# Side-chain choices in an antibody Fv against PatD

The target is PatD, a heterocyst frequency control protein from Nostocales. Its site is a helical surface where arginines, glutamines and a glutamate surround nonpolar side chains.

Target sequence: MSLNFKKYQEFATFLEQLSSDVTETRLDAPTLRQRLVVLRQWFVEQIVPLSDVDWREQSYQTEMSKQLRLLEIDMMFFQGARQSSTAQARMKTISDRITTLIQYCHAILQQEAPED

Starting Fv: VH: EVQLLESGGGLVQPGGSLRLSCAASGFTHEALRESWVRQAPGKGLEWVSSIIDFLRATYYADSVKGRFTISRDNSKNTLYLQMNSLRAEDTAVYYCARDIDPPNGFLFIMAVWGQGTTVTVSS VL: QAVLTQPASLSASPGASASLTCTLRSGISVGDKSIYWYQQKPGSPPQYLLRYYSDSDKQQGSGVPSRFSGSKDASANAGILLISGLQSEDEADYYCMISHNMLYVFGGGTKLTVL

Modelled complex:
Amino acid sequence: MSLNFKKYQEFATFLEQLSSDVTETRLDAPTLRQRLVVLRQWFVEQIVPLSDVDWREQSYQTEMSKQLRLLEIDMMFFQGARQSSTAQARMKTISDRITTLIQYCHAILQQEAPED
Amino acid sequence: EVQLLESGGGLVQPGGSLRLSCAASGFTHEALRESWVRQAPGKGLEWVSSIIDFLRATYYADSVKGRFTISRDNSKNTLYLQMNSLRAEDTAVYYCARDIDPPNGFLFIMAVWGQGTTVTVSS
Amino acid sequence: QAVLTQPASLSASPGASASLTCTLRSGISVGDKSIYWYQQKPGSPPQYLLRYYSDSDKQQGSGVPSRFSGSKDASANAGILLISGLQSEDEADYYCMISHNMLYVFGGGTKLTVL
Repeated sequence: MSLNFKKYQEFATFLEQLSSDVTETRLDAPTLRQRLVVLRQWFVEQIVPLSDVDWREQSYQTEMSKQLRLLEIDMMFFQGARQSSTAQARMKTISDRITTLIQYCHAILQQEAPED
Repeated sequence: EVQLLESGGGLVQPGGSLRLSCAASGFTHEALRESWVRQAPGKGLEWVSSIIDFLRATYYADSVKGRFTISRDNSKNTLYLQMNSLRAEDTAVYYCARDIDPPNGFLFIMAVWGQGTTVTVSS
Repeated sequence: QAVLTQPASLSASPGASASLTCTLRSGISVGDKSIYWYQQKPGSPPQYLLRYYSDSDKQQGSGVPSRFSGSKDASANAGILLISGLQSEDEADYYCMISHNMLYVFGGGTKLTVL
């Protein structure tokens, strides 16, 4: 198991835990924002500096970076939502982006591993 | 007002064990990241361990890895440091510290500190 | 080789300025790091002073006087804590700290003496 593989697996685990907490515990907006800040710090410190990254892995890192930035924007809109239906729609968007990030991690992990 | 209070220090022989506690009060937000930092007599600060509870993630300095375990009891709002296989070089004042979330978005890292608890490891 | 290097001591006169340096080892660029600063007086726990990443991305700790400020010297690969208008109560130990690989690392500390 390569160092890069271990990092993406670890990030996927963190994202899966956050997704479960969002679904099951209904985190308030300040708490979710704070957790996303910590996760973004983790990505910047553990994923971005990885070496021996090929073009496909770099492409997924770029897309993960975009999704993390979009989550920051989504959190601004979620914190500003005045109606329950708007807040619910914003939360669904946030949950979907977390799922997309998890899918990106798994796509990289498939590339690293020999045949499933 | 926010406060952290460490306890559980004392005199112990090499190879022994101690469990430190850090009770938190006055905080209105979940603990995001909590840390133990130690300071040997006459020496500088040394980060020991951190926990990010919502990630179930723990981090350790190389000097304590495998011997110390950080944990948290959310129901008591209390942070722990289990210290096993203690050595003379573990003699220090142990502080707990917590990040604070300011209004302007980035965390104040280790912005609240306790008063410390003293661990002495000697024959 | 230490991750962060600070001079062991520094002396300055009341009313003057002190410039405390925190040098990152080769392989870690100061441009990539927030530099955190802490003050510790004898018998007391450390107190958070400030964080500096850039002139547009910095934070002063609660109640910390504006005469404390952060900066960076990119050519020296160092963070800098500037204390202007030195007062006798500024005599203390000063530590820098960074987060690297999700591990916190302190410098060795600088004892500031105000003569």

Every structure and outcome here comes from computation rather than measurement. Each design mutates the template, the best variant so far. Numbering runs sequentially along each chain; binder residues are marked heavy or light, and all others belong to PatD.

## 1. Heavy L55I

Problem: Does heavy L55I, in CDR-H2, damage the interface?

Solution: No, predicted binding holds. Isoleucine keeps leucine's contact with F14 but loses L39, which heavy F54 picks up, perhaps compensating. The template is unchanged.

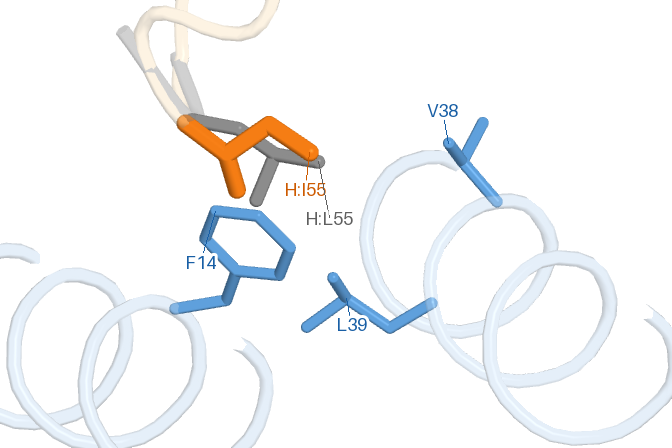
Heavy L55I, with the old side chain gray, the new one orange, and target F14, V38 and L39 blue. Only one of the repeated predictions is pictured each time, with dashes for its possible hydrogen bonds; the text counts only contacts that most of the models share.

## 2. Heavy A31S/F106W/F108L

Problem: Give a verdict on heavy A31S/F106W/F108L: tighter, looser or the same?

Solution: Tighter, as modelled, and this becomes the template. None of the old residues holds PatD steadily. In CDR-H1, heavy S31 now hydrogen-bonds to R35, which loses its salt bridge to heavy E30. In CDR-H3, heavy W106 lies against R40 and Q41, while heavy L108 makes no lasting contact. The larger ring plausibly helps, but no mutation can be credited alone.

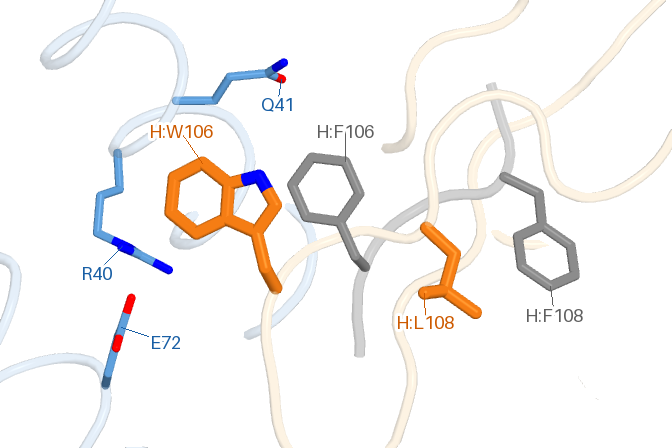
Heavy F106W/F108L with target R40, Q41 and E72.

## 3. Heavy H29S

Problem: Which direction does binding move with heavy H29S, in CDR-H1?

Solution: Nowhere; the prediction stays flat. Serine gives up histidine's packing against Q34 but keeps a hydrogen bond to it, so the ring seems dispensable. The template stays.

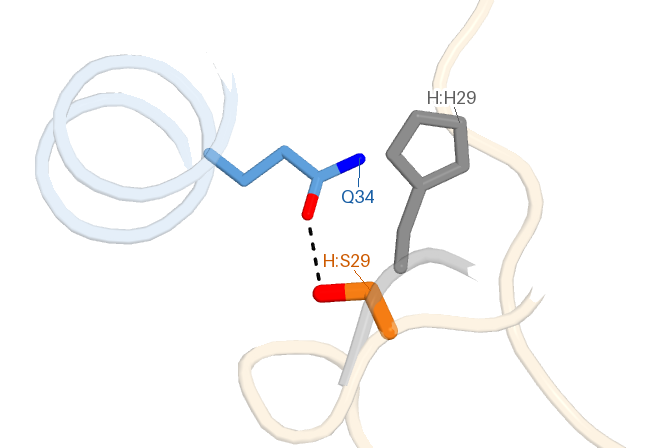
Heavy H29S with target Q34.

## 4. Heavy F54L/D101L with light N101P

Problem: Is heavy F54L/D101L with light N101P likely to hurt the interaction?

Solution: Yes, the predicted loss is large, and the template stays. Heavy L54 trades the old ring's V38 contact for Q34. Heavy L101 reaches V37 but gives up the salt bridge to target R33. In CDR-L3, light P101 loses asparagine's hydrogen bonding to Q46 and only grazes K7. The whole pose shifts, and the blame cannot be apportioned.

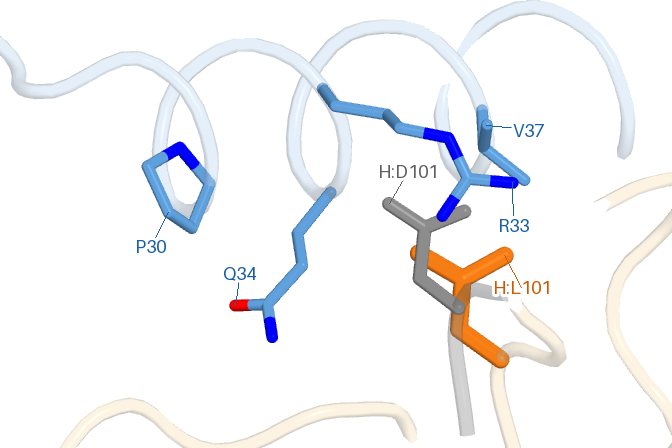
Heavy D101L with target P30, R33, Q34 and V37.

## 5. Heavy L107Y

Problem: Should heavy L107Y, in CDR-H3, bind worse than the template?

Solution: No, it is expected to bind about the same. Tyrosine extends leucine's V37 contact to V38 and Q41, but other contacts lapse, including that of heavy W106 with Q41. Gains and losses may cancel, and leucine stays.

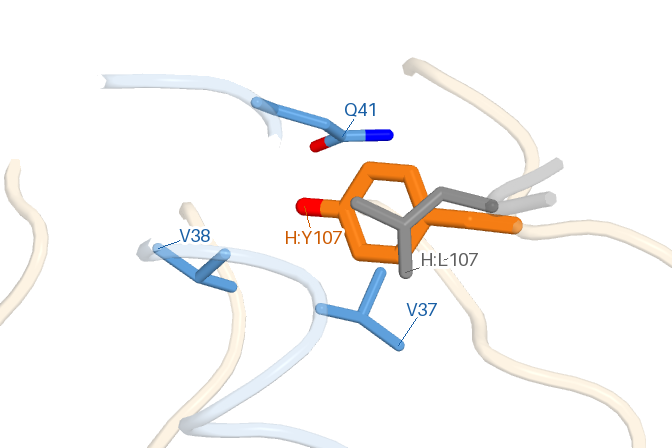
Heavy L107Y with target V37, V38 and Q41.

## 6. Heavy L32P

Problem: Does heavy L32P, in CDR-H1, bind more tightly or more loosely than the template?

Solution: More tightly, by prediction, and it is carried forward. Proline rests against Q34 as leucine did, but its neighbours rearrange. Heavy E30 gains a backbone hydrogen bond to Q34 and regains its R35 salt bridge, while heavy S31 releases R35 and heavy H29 stops pressing on Q34. Heavy W106 also reaches V37. Proline's restricted backbone may favor a better-fitting loop shape.

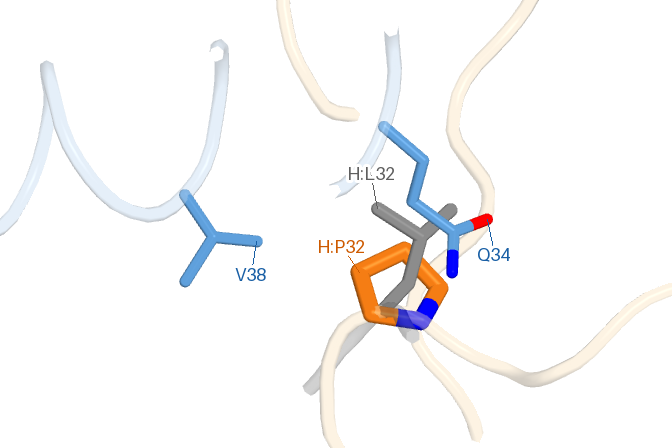
Heavy L32P with target Q34 and V38.

## 7. Light S99R

Problem: Does light S99R, in CDR-L3, damage the interface?

Solution: Yes, predicted binding suffers badly, so serine stays. Its hydrogen bonds to Q41 and E45 give way to a salt bridge with E45, while light M102 loses Q41 and heavy W106 loses V37. Arginine's charge suits glutamate, but its bulk probably disturbs the surrounding fit.

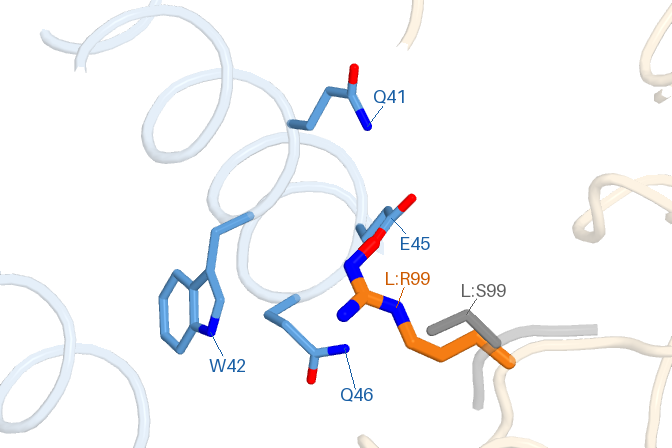
Light S99R with target Q41, W42, E45 and Q46, the old binder overlaid on the new pose.

## 8. Heavy D101V

Problem: What is the verdict on heavy D101V, in CDR-H3: tighter, looser or the same?

Solution: Tighter in the model, making this the new template. Valine drops aspartate's salt bridge to target R33, keeps Q34 and takes up V37, which heavy L107 releases. A compact nonpolar group may be worth more here than a charge that must shed water. Leucine also reached V37 in design 4, but the accompanying mutations obscure its effect.

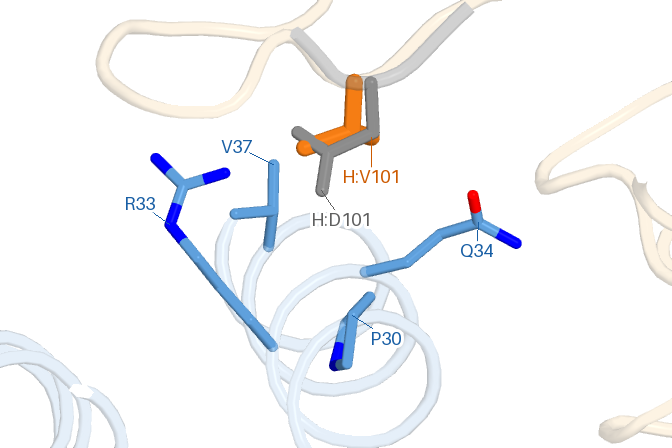
Heavy D101V with target P30, R33, Q34 and V37.

## 9. Heavy L55K

Problem: Which way does binding move with heavy L55K?

Solution: Steeply downward in the prediction, so leucine stays. Lysine still meets F14 and adds W42, so lost contacts do not explain the drop. A likely cost is an unpaired charge in a nonpolar patch that tolerated isoleucine.

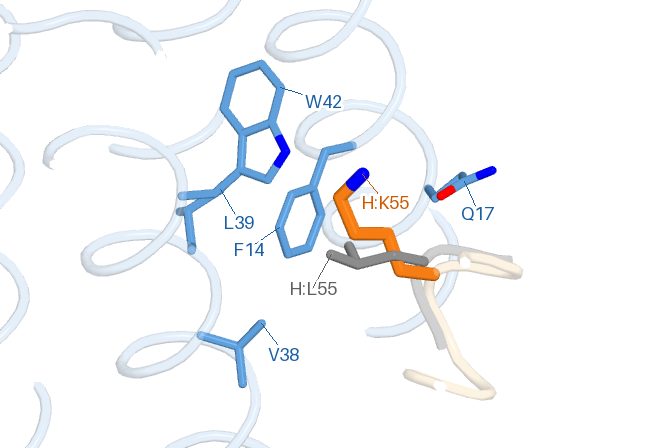
Heavy L55K with target F14, Q17, V38, L39 and W42.

## 10. Heavy P103W

Problem: Is heavy P103W, in CDR-H3, likely to hurt the interaction?

Solution: No, the computed interaction is about the same. Either residue hydrogen-bonds to target R33 through the backbone, and the large ring finds no new partner. The template keeps proline.

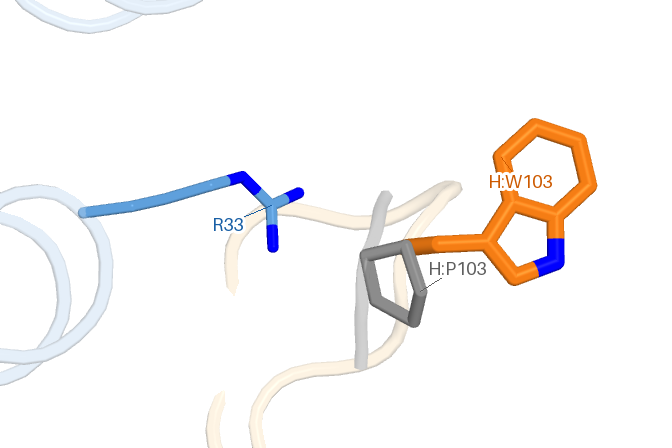
Heavy P103W with target R33.

## 11. Light M102N

Problem: Should light M102N, in CDR-L3, bind worse than the template?

Solution: Yes, it is predicted to bind far worse and is set aside. Methionine spreads across Q41, W42, E45 and Q46, with a backbone hydrogen bond to E45. Asparagine merely brushes K7 and Q46, and light S99 loses its bond to Q41. A short polar group apparently cannot replace the long, flexible nonpolar one.

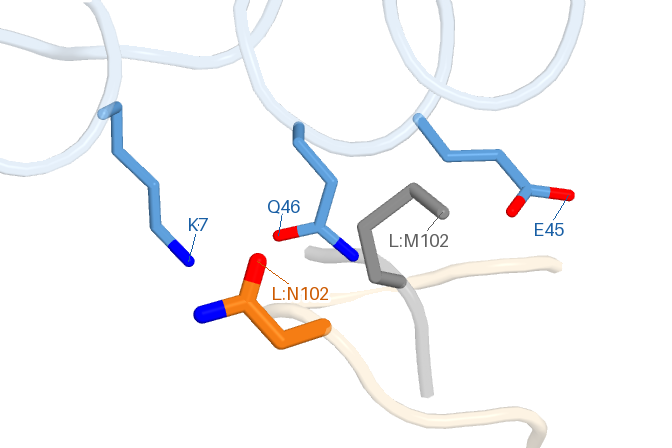
Light M102N with target K7, E45 and Q46, the old binder overlaid on the new pose.

## 12. Light S99R

Problem: With heavy V101 now in the template, does light S99R bind more tightly or more loosely?

Solution: Far more loosely, as modelled, so serine stays. This time arginine keeps the Q41 hydrogen bond while pairing with E45, yet light M102 again loses Q41 and heavy W106 loses V37. Good polar contacts seem unable to repay the disturbed packing.

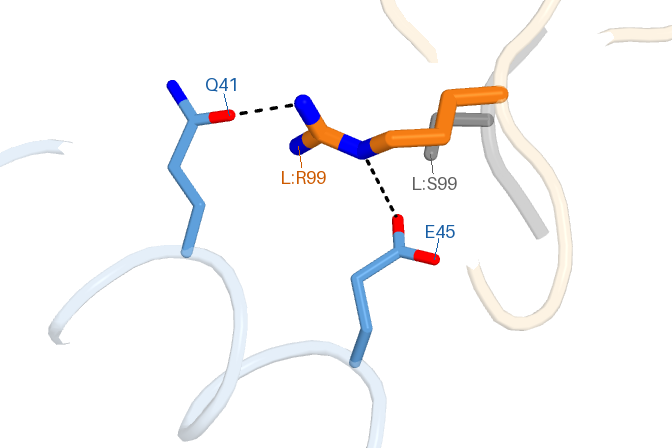
Light S99R with target Q41 and E45.

## 13. Heavy F54W

Problem: Does heavy F54W, in CDR-H2, damage the interface?

Solution: No, binding is expected to hold. Tryptophan keeps R35 and exchanges V38 for L18 and L39, apparently an even trade of nonpolar surface. The template keeps phenylalanine.

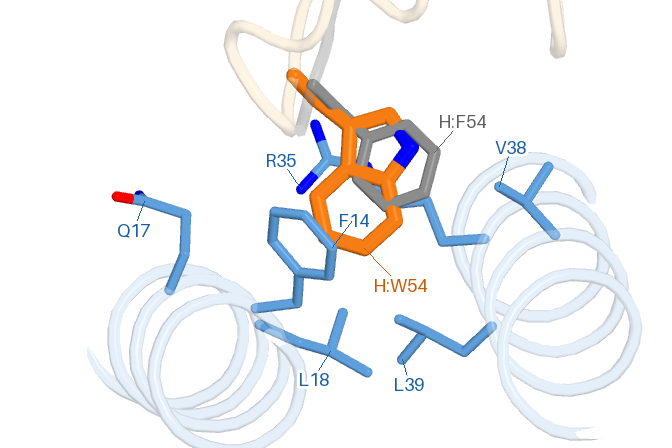
Heavy F54W with target F14, Q17, L18, R35, V38 and L39.

## 14. Light S99D

Problem: Give a verdict on light S99D: tighter, looser or the same?

Solution: Looser, by prediction, and it is not kept. Aspartate preserves the Q41 hydrogen bond but sets a negative charge beside E45, and light M102 loses its Q41 contact and backbone bond to E45. Repulsion probably contributes, despite a new salt bridge between light K33 and E45.

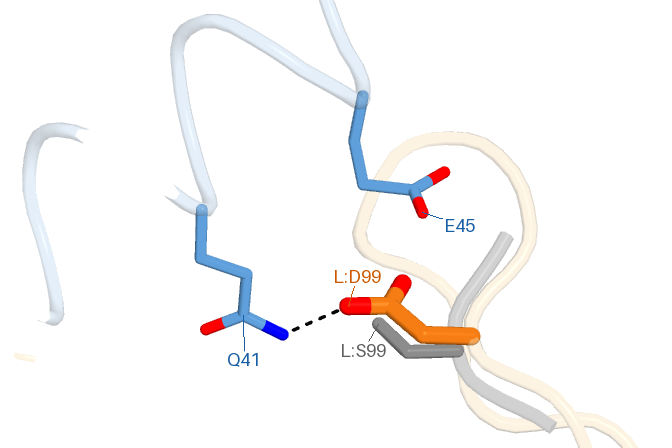
Light S99D with target Q41 and E45.

## 15. Light S99K

Problem: Which direction does binding move with light S99K?

Solution: Sharply downward in the model, leaving the template unchanged. Lysine replaces serine's hydrogen bonds with an E45 salt bridge. As with arginine, light M102 slips off Q41 and heavy W106 off V37, suggesting that small size matters more here than complementary charge.

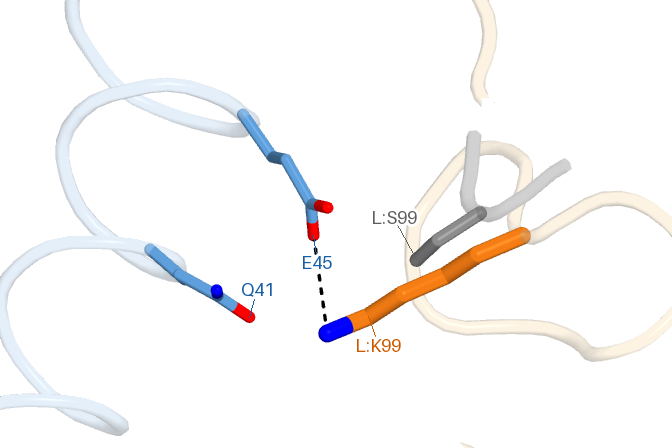
Light S99K with target Q41 and E45.

## 16. Heavy P102A

Problem: Is heavy P102A, in CDR-H3, likely to hurt the interaction?

Solution: Yes, predicted binding weakens, so proline stays. Alanine retains the backbone hydrogen bond to target R33, but heavy G105 loses its own, and heavy W106 leaves V37. Proline may brace the loop so that those neighbours reach their partners.

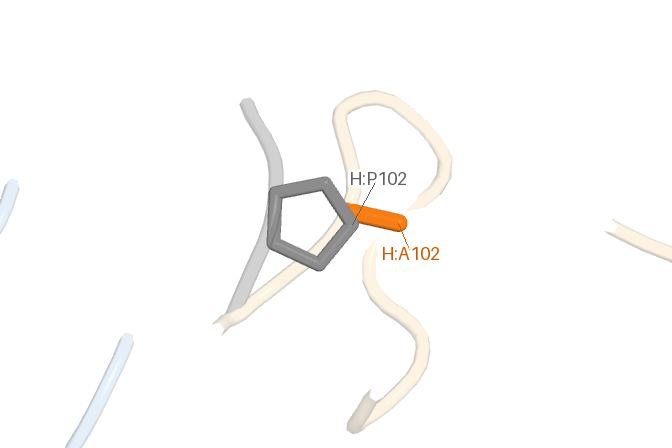
Heavy P102A, with no target residue near enough to draw.

## 17. Heavy N104F/W106S with light Y104R

Problem: Should heavy N104F/W106S with light Y104R, in CDR-H3 and CDR-L3, bind worse than the template?

Solution: Yes, it is expected to bind worse and is not kept. Heavy position 104 only skims target R33 either way, and light R104 loses tyrosine's faint touch on Q41. Heavy S106 gives up tryptophan's contacts with V37, R40 and Q41, while light S99 and light M102 also release Q41. Losing the tryptophan is a plausible cause, though it is not tested alone.

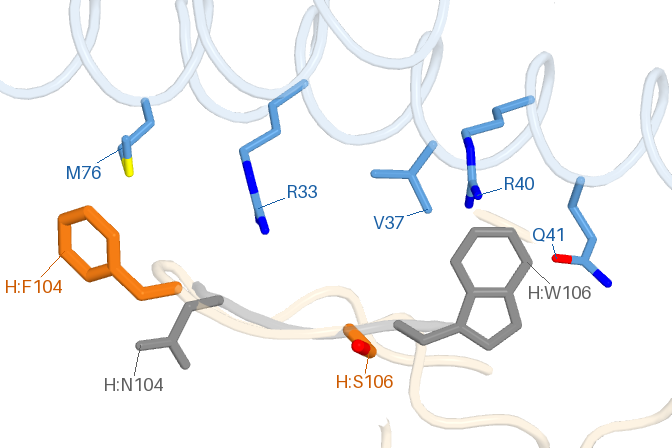
Heavy N104F/W106S with target R33, V37, R40, Q41 and M76.

## What PatD wants from a binder

Design 8 is the best overall. It carries heavy A31S/L32P/D101V/F106W/F108L and is predicted to bind far better than the start, with a confidently modelled interface.

Final Fv: VH: EVQLLESGGGLVQPGGSLRLSCAASGFTHESPRESWVRQAPGKGLEWVSSIIDFLRATYYADSVKGRFTISRDNSKNTLYLQMNSLRAEDTAVYYCARDIVPPNGWLLIMAVWGQGTTVTVSS VL: QAVLTQPASLSASPGASASLTCTLRSGISVGDKSIYWYQQKPGSPPQYLLRYYSDSDKQQGSGVPSRFSGSKDASANAGILLISGLQSEDEADYYCMISHNMLYVFGGGTKLTVL

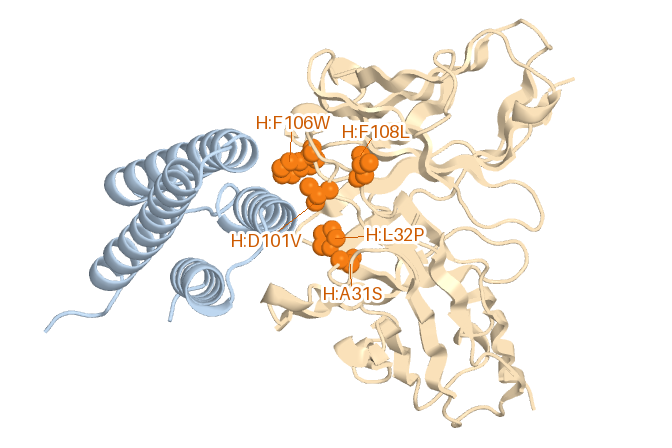
The final complex, with PatD pale blue, the Fv pale orange and side chains that differ from the start as orange spheres.

On the heavy chain, the predictions favor proline at 32 against Q34, valine at 101 against Q34 and V37, and probably tryptophan at 106 across V37, R40 and Q41. Heavy P102 appears to support the loop's backbone bonds to target R33, while heavy E30 pairs with R35. Heavy 54 accepts phenylalanine or tryptophan beside R35, and heavy 55 leucine or isoleucine beside F14.

On the light chain, they favor a small, neutral hydrogen-bonding serine at 99 for Q41 and E45, and a long nonpolar methionine at 102 over W42 and its neighbours.

They disfavor lysine at heavy 55, alanine at heavy 102, either charge at light 99 and a short polar residue at light 102. Extra bulk at heavy 103 or heavy 107 brings no predicted gain.